Client: The target is ribonuclease P protein component 4, from Archaea.

Target sequence: MGKRQKKGDKLVVQERISRLFSLSRRVFKESPELSNRYVKLARDLGMRFRVKIPTKYKKEYCKKCHTYLKPGVSSKIRLSQNRQSKVMVSCLACGNIMRYPYSREKEKA

Starting binder: QSRLLDILLEPLLILLDIAIRFDDKEYYKKAEEAYNEVRKLFEKMKDAGYDPAIEMRKNGGRYYFFNNSSDMENFLRIVEKEFEKQ

The two are predicted to dock like this:
Amino acid sequence: MGKRQKKGDKLVVQERISRLFSLSRRVFKESPELSNRYVKLARDLGMRFRVKIPTKYKKEYCKKCHTYLKPGVSSKIRLSQNRQSKVMVSCLACGNIMRYPYSREKEKA
Amino acid sequence: QSRLLDILLEPLLILLDIAIRFDDKEYYKKAEEAYNEVRKLFEKMKDAGYDPAIEMRKNGGRYYFFNNSSDMENFLRIVEKEFEKQ
């Protein structure tokens, strides 16, 4: 008797993950700690029930400590000019530095 | 405070739904932790002289199911019994 996720189960879990990310954004200003907890819950759901977190959410939280990243509040964004052009996102909660290729943000004001 | 109660209810309902749907013992434990936070704030608001259910409805809360604190108390009691089955 192997446990296998049904298509309907995956959709339910995906919906719950989306609700938790939405709740995290709503509460971040009032309680960053609750916001971080809800991101962790969303990720735990994905791992437990084998549902991938949509790529758009991956940039919204720290890869190391899972805190919700809001520029100017919980993260600092800089452009690295020492090597290749990269967007550097520093998590102010744990100090982790995430580096992303510049190709996604080529438009300049 | 009524906004916070509405916010705390959402993870409780999400976690409990997952726990029941998948019969997942770890998620029953997570739901119970969320329940304890909701219960604590609910009692704190009542001790301060507010009806938590009415205050949530007045402030446009998402959980308008409760007409008054007695309805919410009954709901919380039902939720508590789900943890006793485990």

Consultant: All structures and outcomes here are computed predictions, with no lab measurement behind them.

Client: In the binder's first helix, P11 packs against target L23 and Y38. Would P11N be a step backward?

Consultant: No, a predicted step forward, so it carries over. N11 keeps only Y38, while binder I7 and R3 both reach target R26. Removing proline may let the helix settle better.

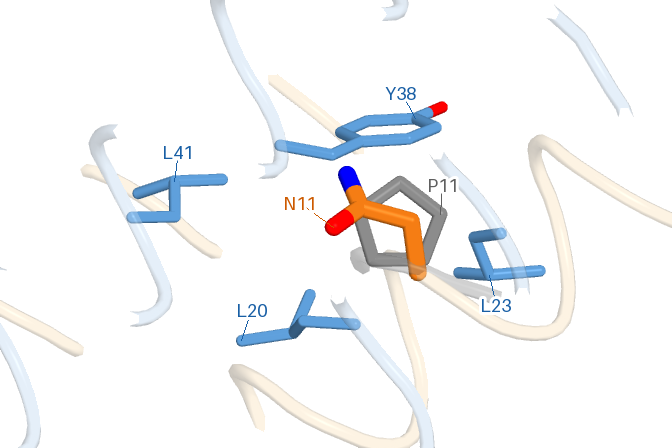
P11N beside target L23 and Y38, with the old side chain gray, the new one orange and target residues blue. Throughout, dashed lines are the polar contacts of just the one model drawn; the discussion ignores those that don't recur across predictions.

Client: Binder I7 rests on target L23, R26, V27 and Y38. What happens to affinity with I7S?

Consultant: Predicted affinity falls. Serine reaches only V27, and binder R3 loses its hydrogen bond to the target R26 backbone. A small polar side chain probably leaves this greasy patch uncovered.

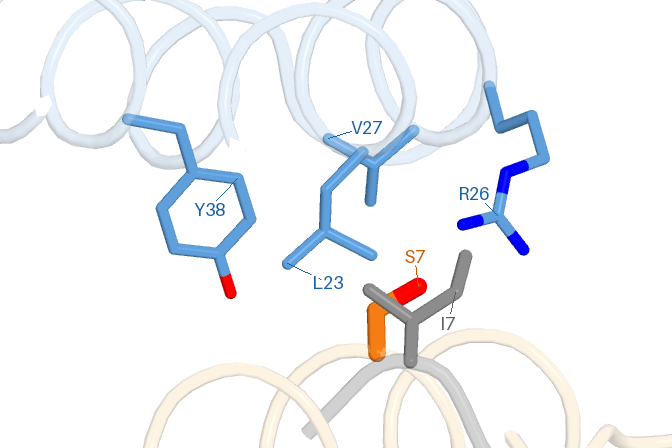
I7S with target L23, R26, V27 and Y38.

Client: Binder L4 touches target E30, and loop residue R62 lies near the like-charged target R26. Is L4A with R62L an upgrade?

Consultant: No, a large predicted downgrade, with no reliable placement on the target. Removing a repulsion should help, so lost packing or a disturbed loop may outweigh it, but neither mutation is isolated.

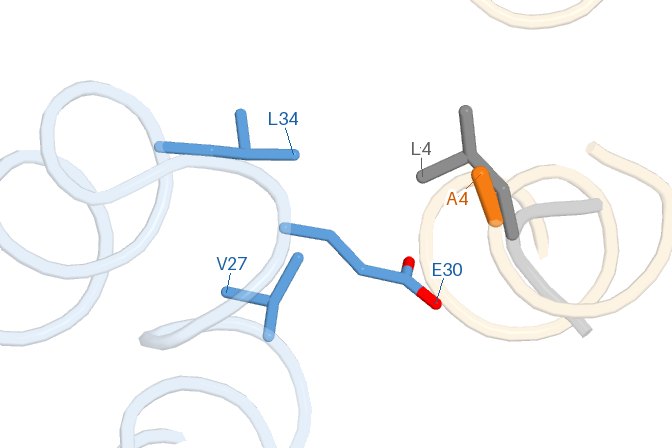
L4A with target V27, E30 and L34.

Client: In the second helix, binder E26 forms a salt bridge with target R48. Does binding rise after E26K?

Consultant: No, predicted binding falls sharply, and the binder finds no dependable position. Attraction to R48 presumably becomes repulsion, with nothing in this variant to compensate.

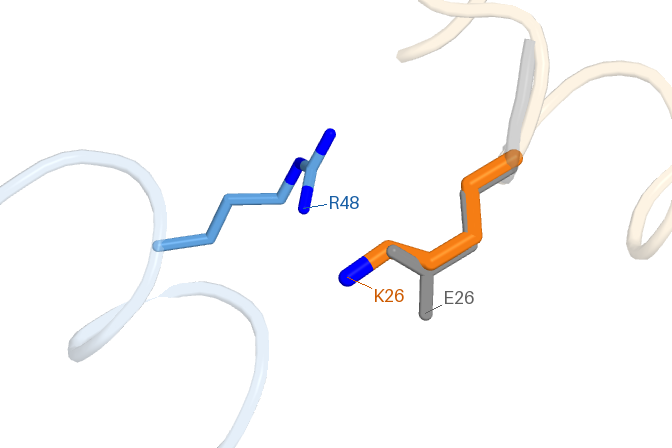
E26K near target R48, laid onto the earlier design's pose.

Client: Suppose that mutation of the R48 partner comes with S2A, where the binder has no steady target contact. Does this variant hold on more tightly?

Consultant: Seemingly not; its modelled grip loosens greatly, and its placement is again uncertain. S2A apparently does nothing to offset the charge reversal.

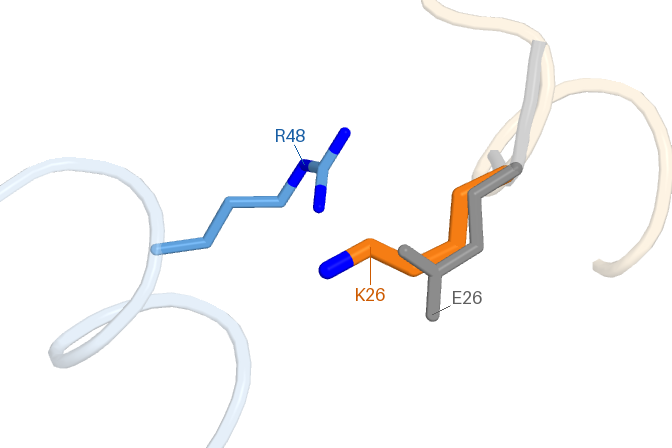
E26K from the double variant, overlaid on the earlier pose beside target R48.

Client: Binder E10 forms salt bridges with target R19 and R26 and touches L23, while binder Y27 packs on target L45 and R48. Would E10Y with Y27Q be a step backward?

Consultant: Yes, predicted binding worsens greatly, leaving no trustworthy arrangement. One mutation removes an acid between arginines and the other an aromatic packing surface, so either could be responsible.

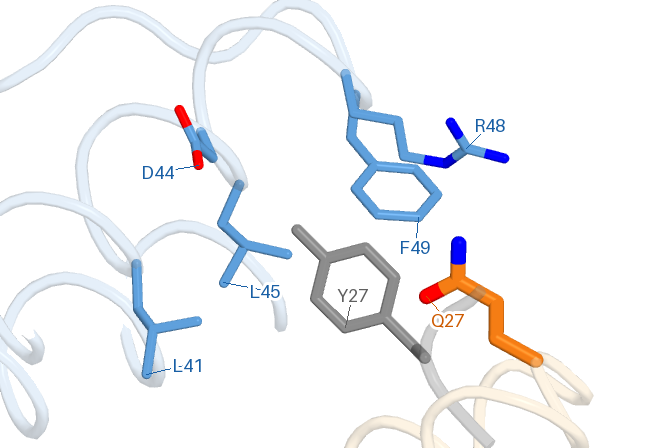
Y27Q near target L45 and R48, laid onto the earlier pose.

Client: Besides E10 with its two arginines, binder I14 packs on target R16, R19 and L20, binder L15 on target L41, and binder E37 pairs with target R37. What happens to affinity with E10A, I14V, L15F and E37L?

Consultant: Predicted affinity drops steeply, with no well-defined complex. Losing two acids against this arginine-rich face is a plausible cause, though the two packing mutations could contribute.

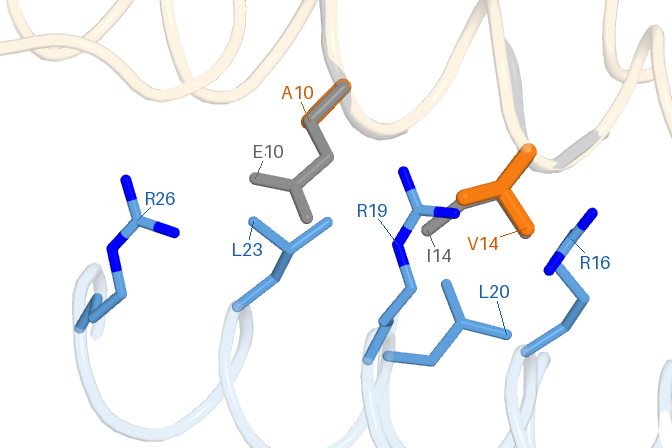
I14V and E10A on the earlier pose, with target R16, R19, L20, L23 and R26.

Client: D71, in the binder's fourth helix, makes no steady target contact. Is D71E an upgrade?

Consultant: No, more of a predicted sidegrade. E71 keeps the charge and stays off the interface. Binder R3's hydrogen bond to target R26 disappears at no clear cost. The best design so far still has only P11N.

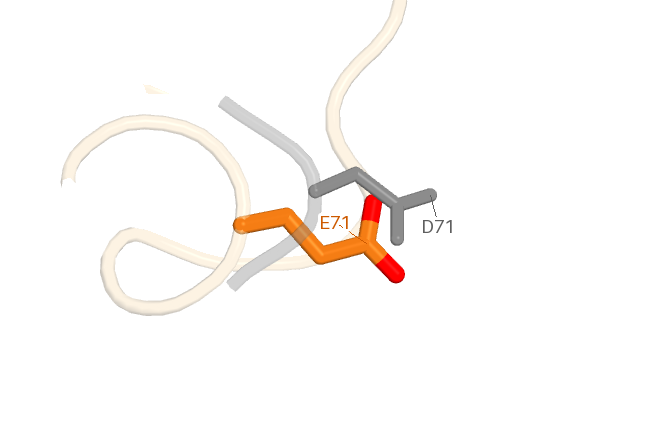
D71E, with no target residue close enough to draw.

Client: Binder L16 and D23 lack steady target contacts, E26 pairs with target R48, and K30 lies against target L41. Does binding rise after L16I, D23H, E26K and K30Y together?

Consultant: Yes, predicted binding rises, and all four carry over. K26 remains near the like-charged R48 but packs against it and forms a salt bridge with target D44. Binder Y27 hydrogen-bonds to D44 and the L45 backbone, and binder D24 packs on R48. Y30 keeps the L41 contact, while I16 and H23 make no steady contact.

E26K alone was heavily penalized, so its companions evidently change the setting. Perhaps removing nearby K30's positive charge makes the new lysine tolerable, but no variant isolates that.

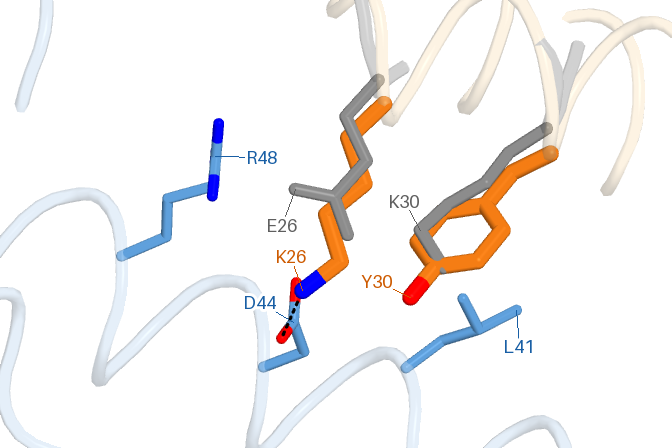
E26K and K30Y with target L41, D44 and R48.

Client: Binder R21 touches target V12 and sits near R16, and Y27 has those two hydrogen bonds and packs on L45 and R48. Does a variant with R21E and Y27I hold on more tightly?

Consultant: Seemingly not; its modelled grip is far looser. E21 sits near target D9, acid against acid. I27 packs on target L45, R48 and F49 but loses both hydrogen bonds, although binder Y30 picks up D44. Both mutations plausibly cost something.

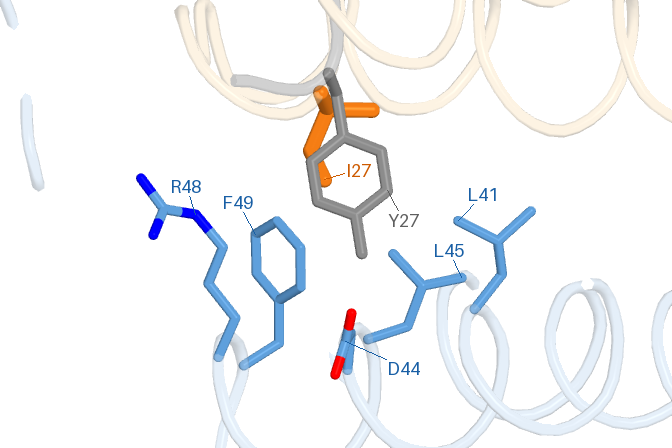
Y27I with target D44, L45, R48 and F49.

Client: Binder N11 touches target Y38, and loop residue D24 packs and pairs with target R48. Binder Q1 and A48 have no steady contacts. Would Q1P, N11L, D24N and A48I be a step backward?

Consultant: Yes, predicted binding worsens greatly, and the binder shifts. L11 adds target L23, but neutral N24 lets go of R48, binder I7 loses L23 and V27, and binder D6 loses its salt bridge to target R26. P1 and I48 stay off the interface. The missing acid may matter, though the blame cannot be divided.

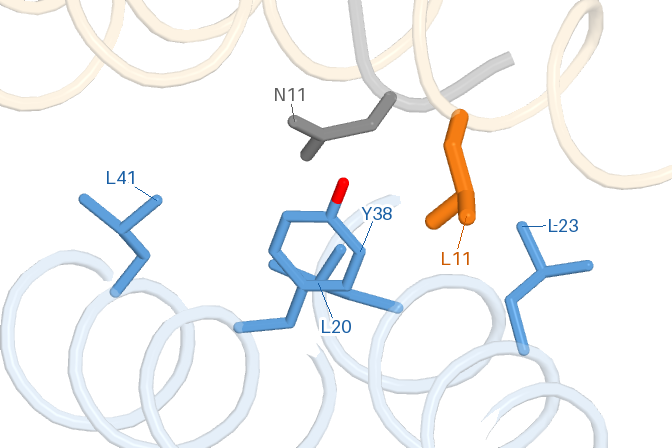
N11L with target L20, L23, Y38 and L41.

Client: Binder Y64 sits in a loop without steady target contact. What happens to affinity with Y64P?

Consultant: Predicted affinity holds steady, and the mutation is not kept. P64 makes no steady contact either, and a loop probably accommodates proline more easily than a helix. Binder D6's bridge to target R26 goes without an evident penalty.

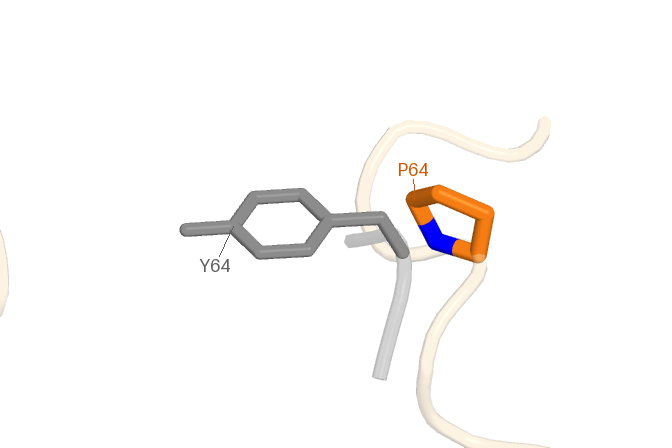
Y64P, with no target residue near enough to show.

Client: Neither L13 in the binder's first helix nor I78 in its fourth steadily touches the target. Is L13S with I78K an upgrade?

Consultant: Yes, a predicted upgrade, and both join the best design so far. Neither new residue contacts the target, but binder R21 now packs and forms a salt bridge with target D9, and no longer crowds R16. That may account for the gain, though the contacts don't explain how these mutations bring it about.

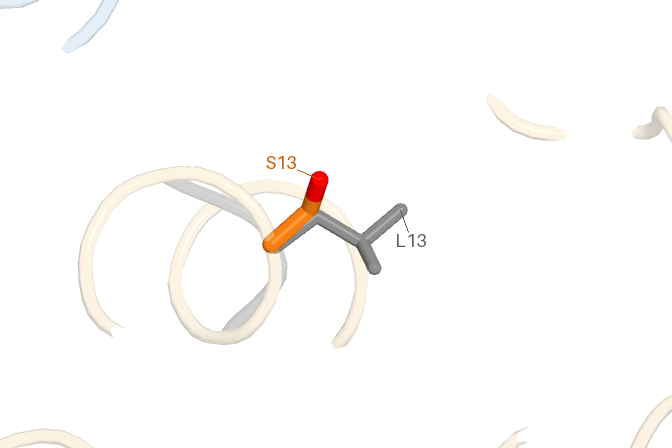
L13S, with no target residue within drawing range.

Client: Binder E10 packs on target R19 and L23 and bridges R19 and R26, and binder F22 packs on target D9, V13 and F49. Does binding rise after E10Y and F22Y?

Consultant: No, predicted binding falls. Y22 keeps the same partners. Y10 retains its packing and hydrogen-bonds to R19 but loses both salt bridges, and binder R21 again lies near target R16. The lost charge is the likelier cause, though the added hydroxyl at 22 is not cleared.

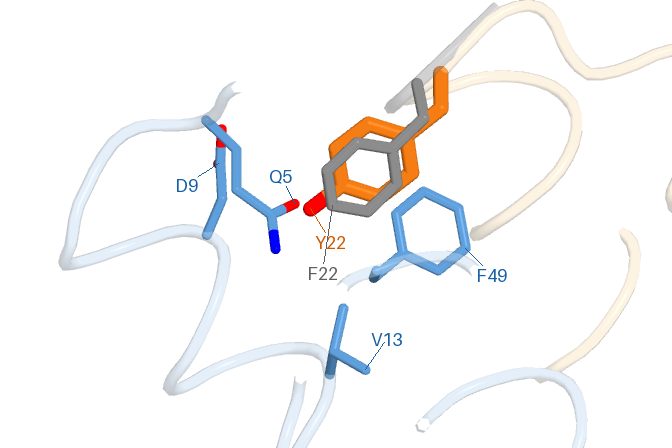
F22Y with target Q5, D9, V13 and F49.

Client: Binder L4 only grazes target V27, E30 and L34, while F22 sits on D9, V13 and F49. Does a variant with L4R and F22I hold on more tightly?

Consultant: Seemingly not; its modelled grip is much weaker, with no convincing placement. Isoleucine may not cover the patch as the ring does, and arginine adds charge against an already positive target.

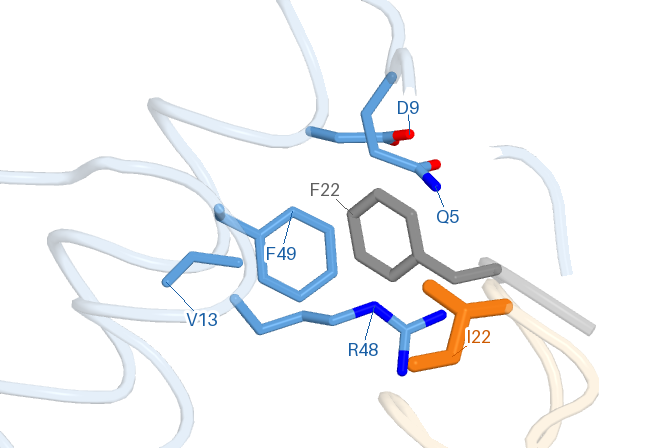
F22I with target D9, V13, R48 and F49.

Client: Binder L8 packs on target L34, N11 on Y38, I18 on R16, L45 and F49, and Y30 on L41. Would L8F, N11S, I18T and Y30M be a step backward?

Consultant: Yes, predicted binding worsens greatly. F8, S11 and M30 keep their partners, and S11 adds a hydrogen bond to Y38. T18 hydrogen-bonds to R16 but gives up all its packing. That is my main suspect among the four, since new polar bonds may not repay lost hydrophobic burial.

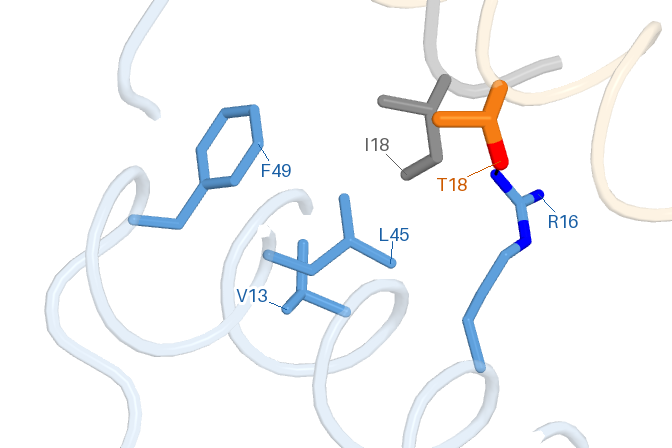
I18T with target V13, R16, L45 and F49.

Client: Which design is best overall?

Consultant: The one carrying P11N, L13S, L16I, D23H, E26K, K30Y and I78K. It is predicted to bind far better than the start, with a confidently modelled interface.

Final binder: QSRLLDILLENLSILIDIAIRFHDKKYYKYAEEAYNEVRKLFEKMKDAGYDPAIEMRKNGGRYYFFNNSSDMENFLRKVEKEFEKQ

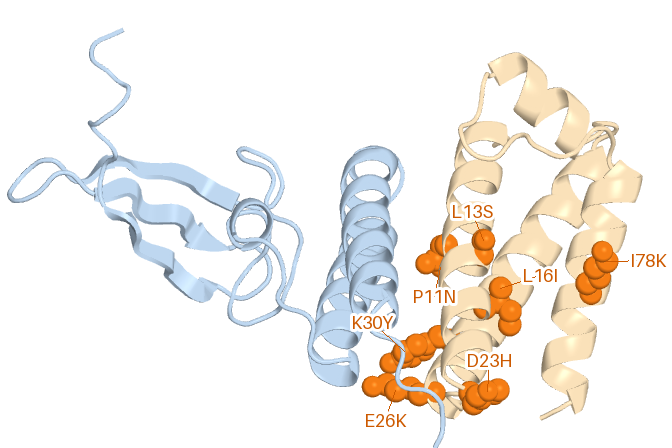
The final complex, with the target pale blue, the binder pale orange and side chains that differ from the start as orange spheres.

Client: What does this target want from a binder?

Consultant: The predictions favor a hydrophobic helical face edged with acids. Binder I7 covers target L23, V27 and Y38, and L8, I14, L15, I18 and F22 extend that face across target L34, L20, L41, L45 and F49. Asparagine is preferred to proline at binder position 11. Binder E10, D17, D24 and E37 meet the target's arginines, while binder R21 suits target D9.

On the second helix, they favor Y27, which both packs and hydrogen-bonds around target D44 and L45. Binder K26 can pair with D44, but is favored only alongside the mutations that accompanied it.

They argue against a small polar residue at binder position 7 and against reversing the charge at 26 alone. More tentatively, since the evidence comes from combined mutations, avoid shrinking I18, losing the rings at 22 and 27, making 21 acidic, or removing the acids at 10 and 24.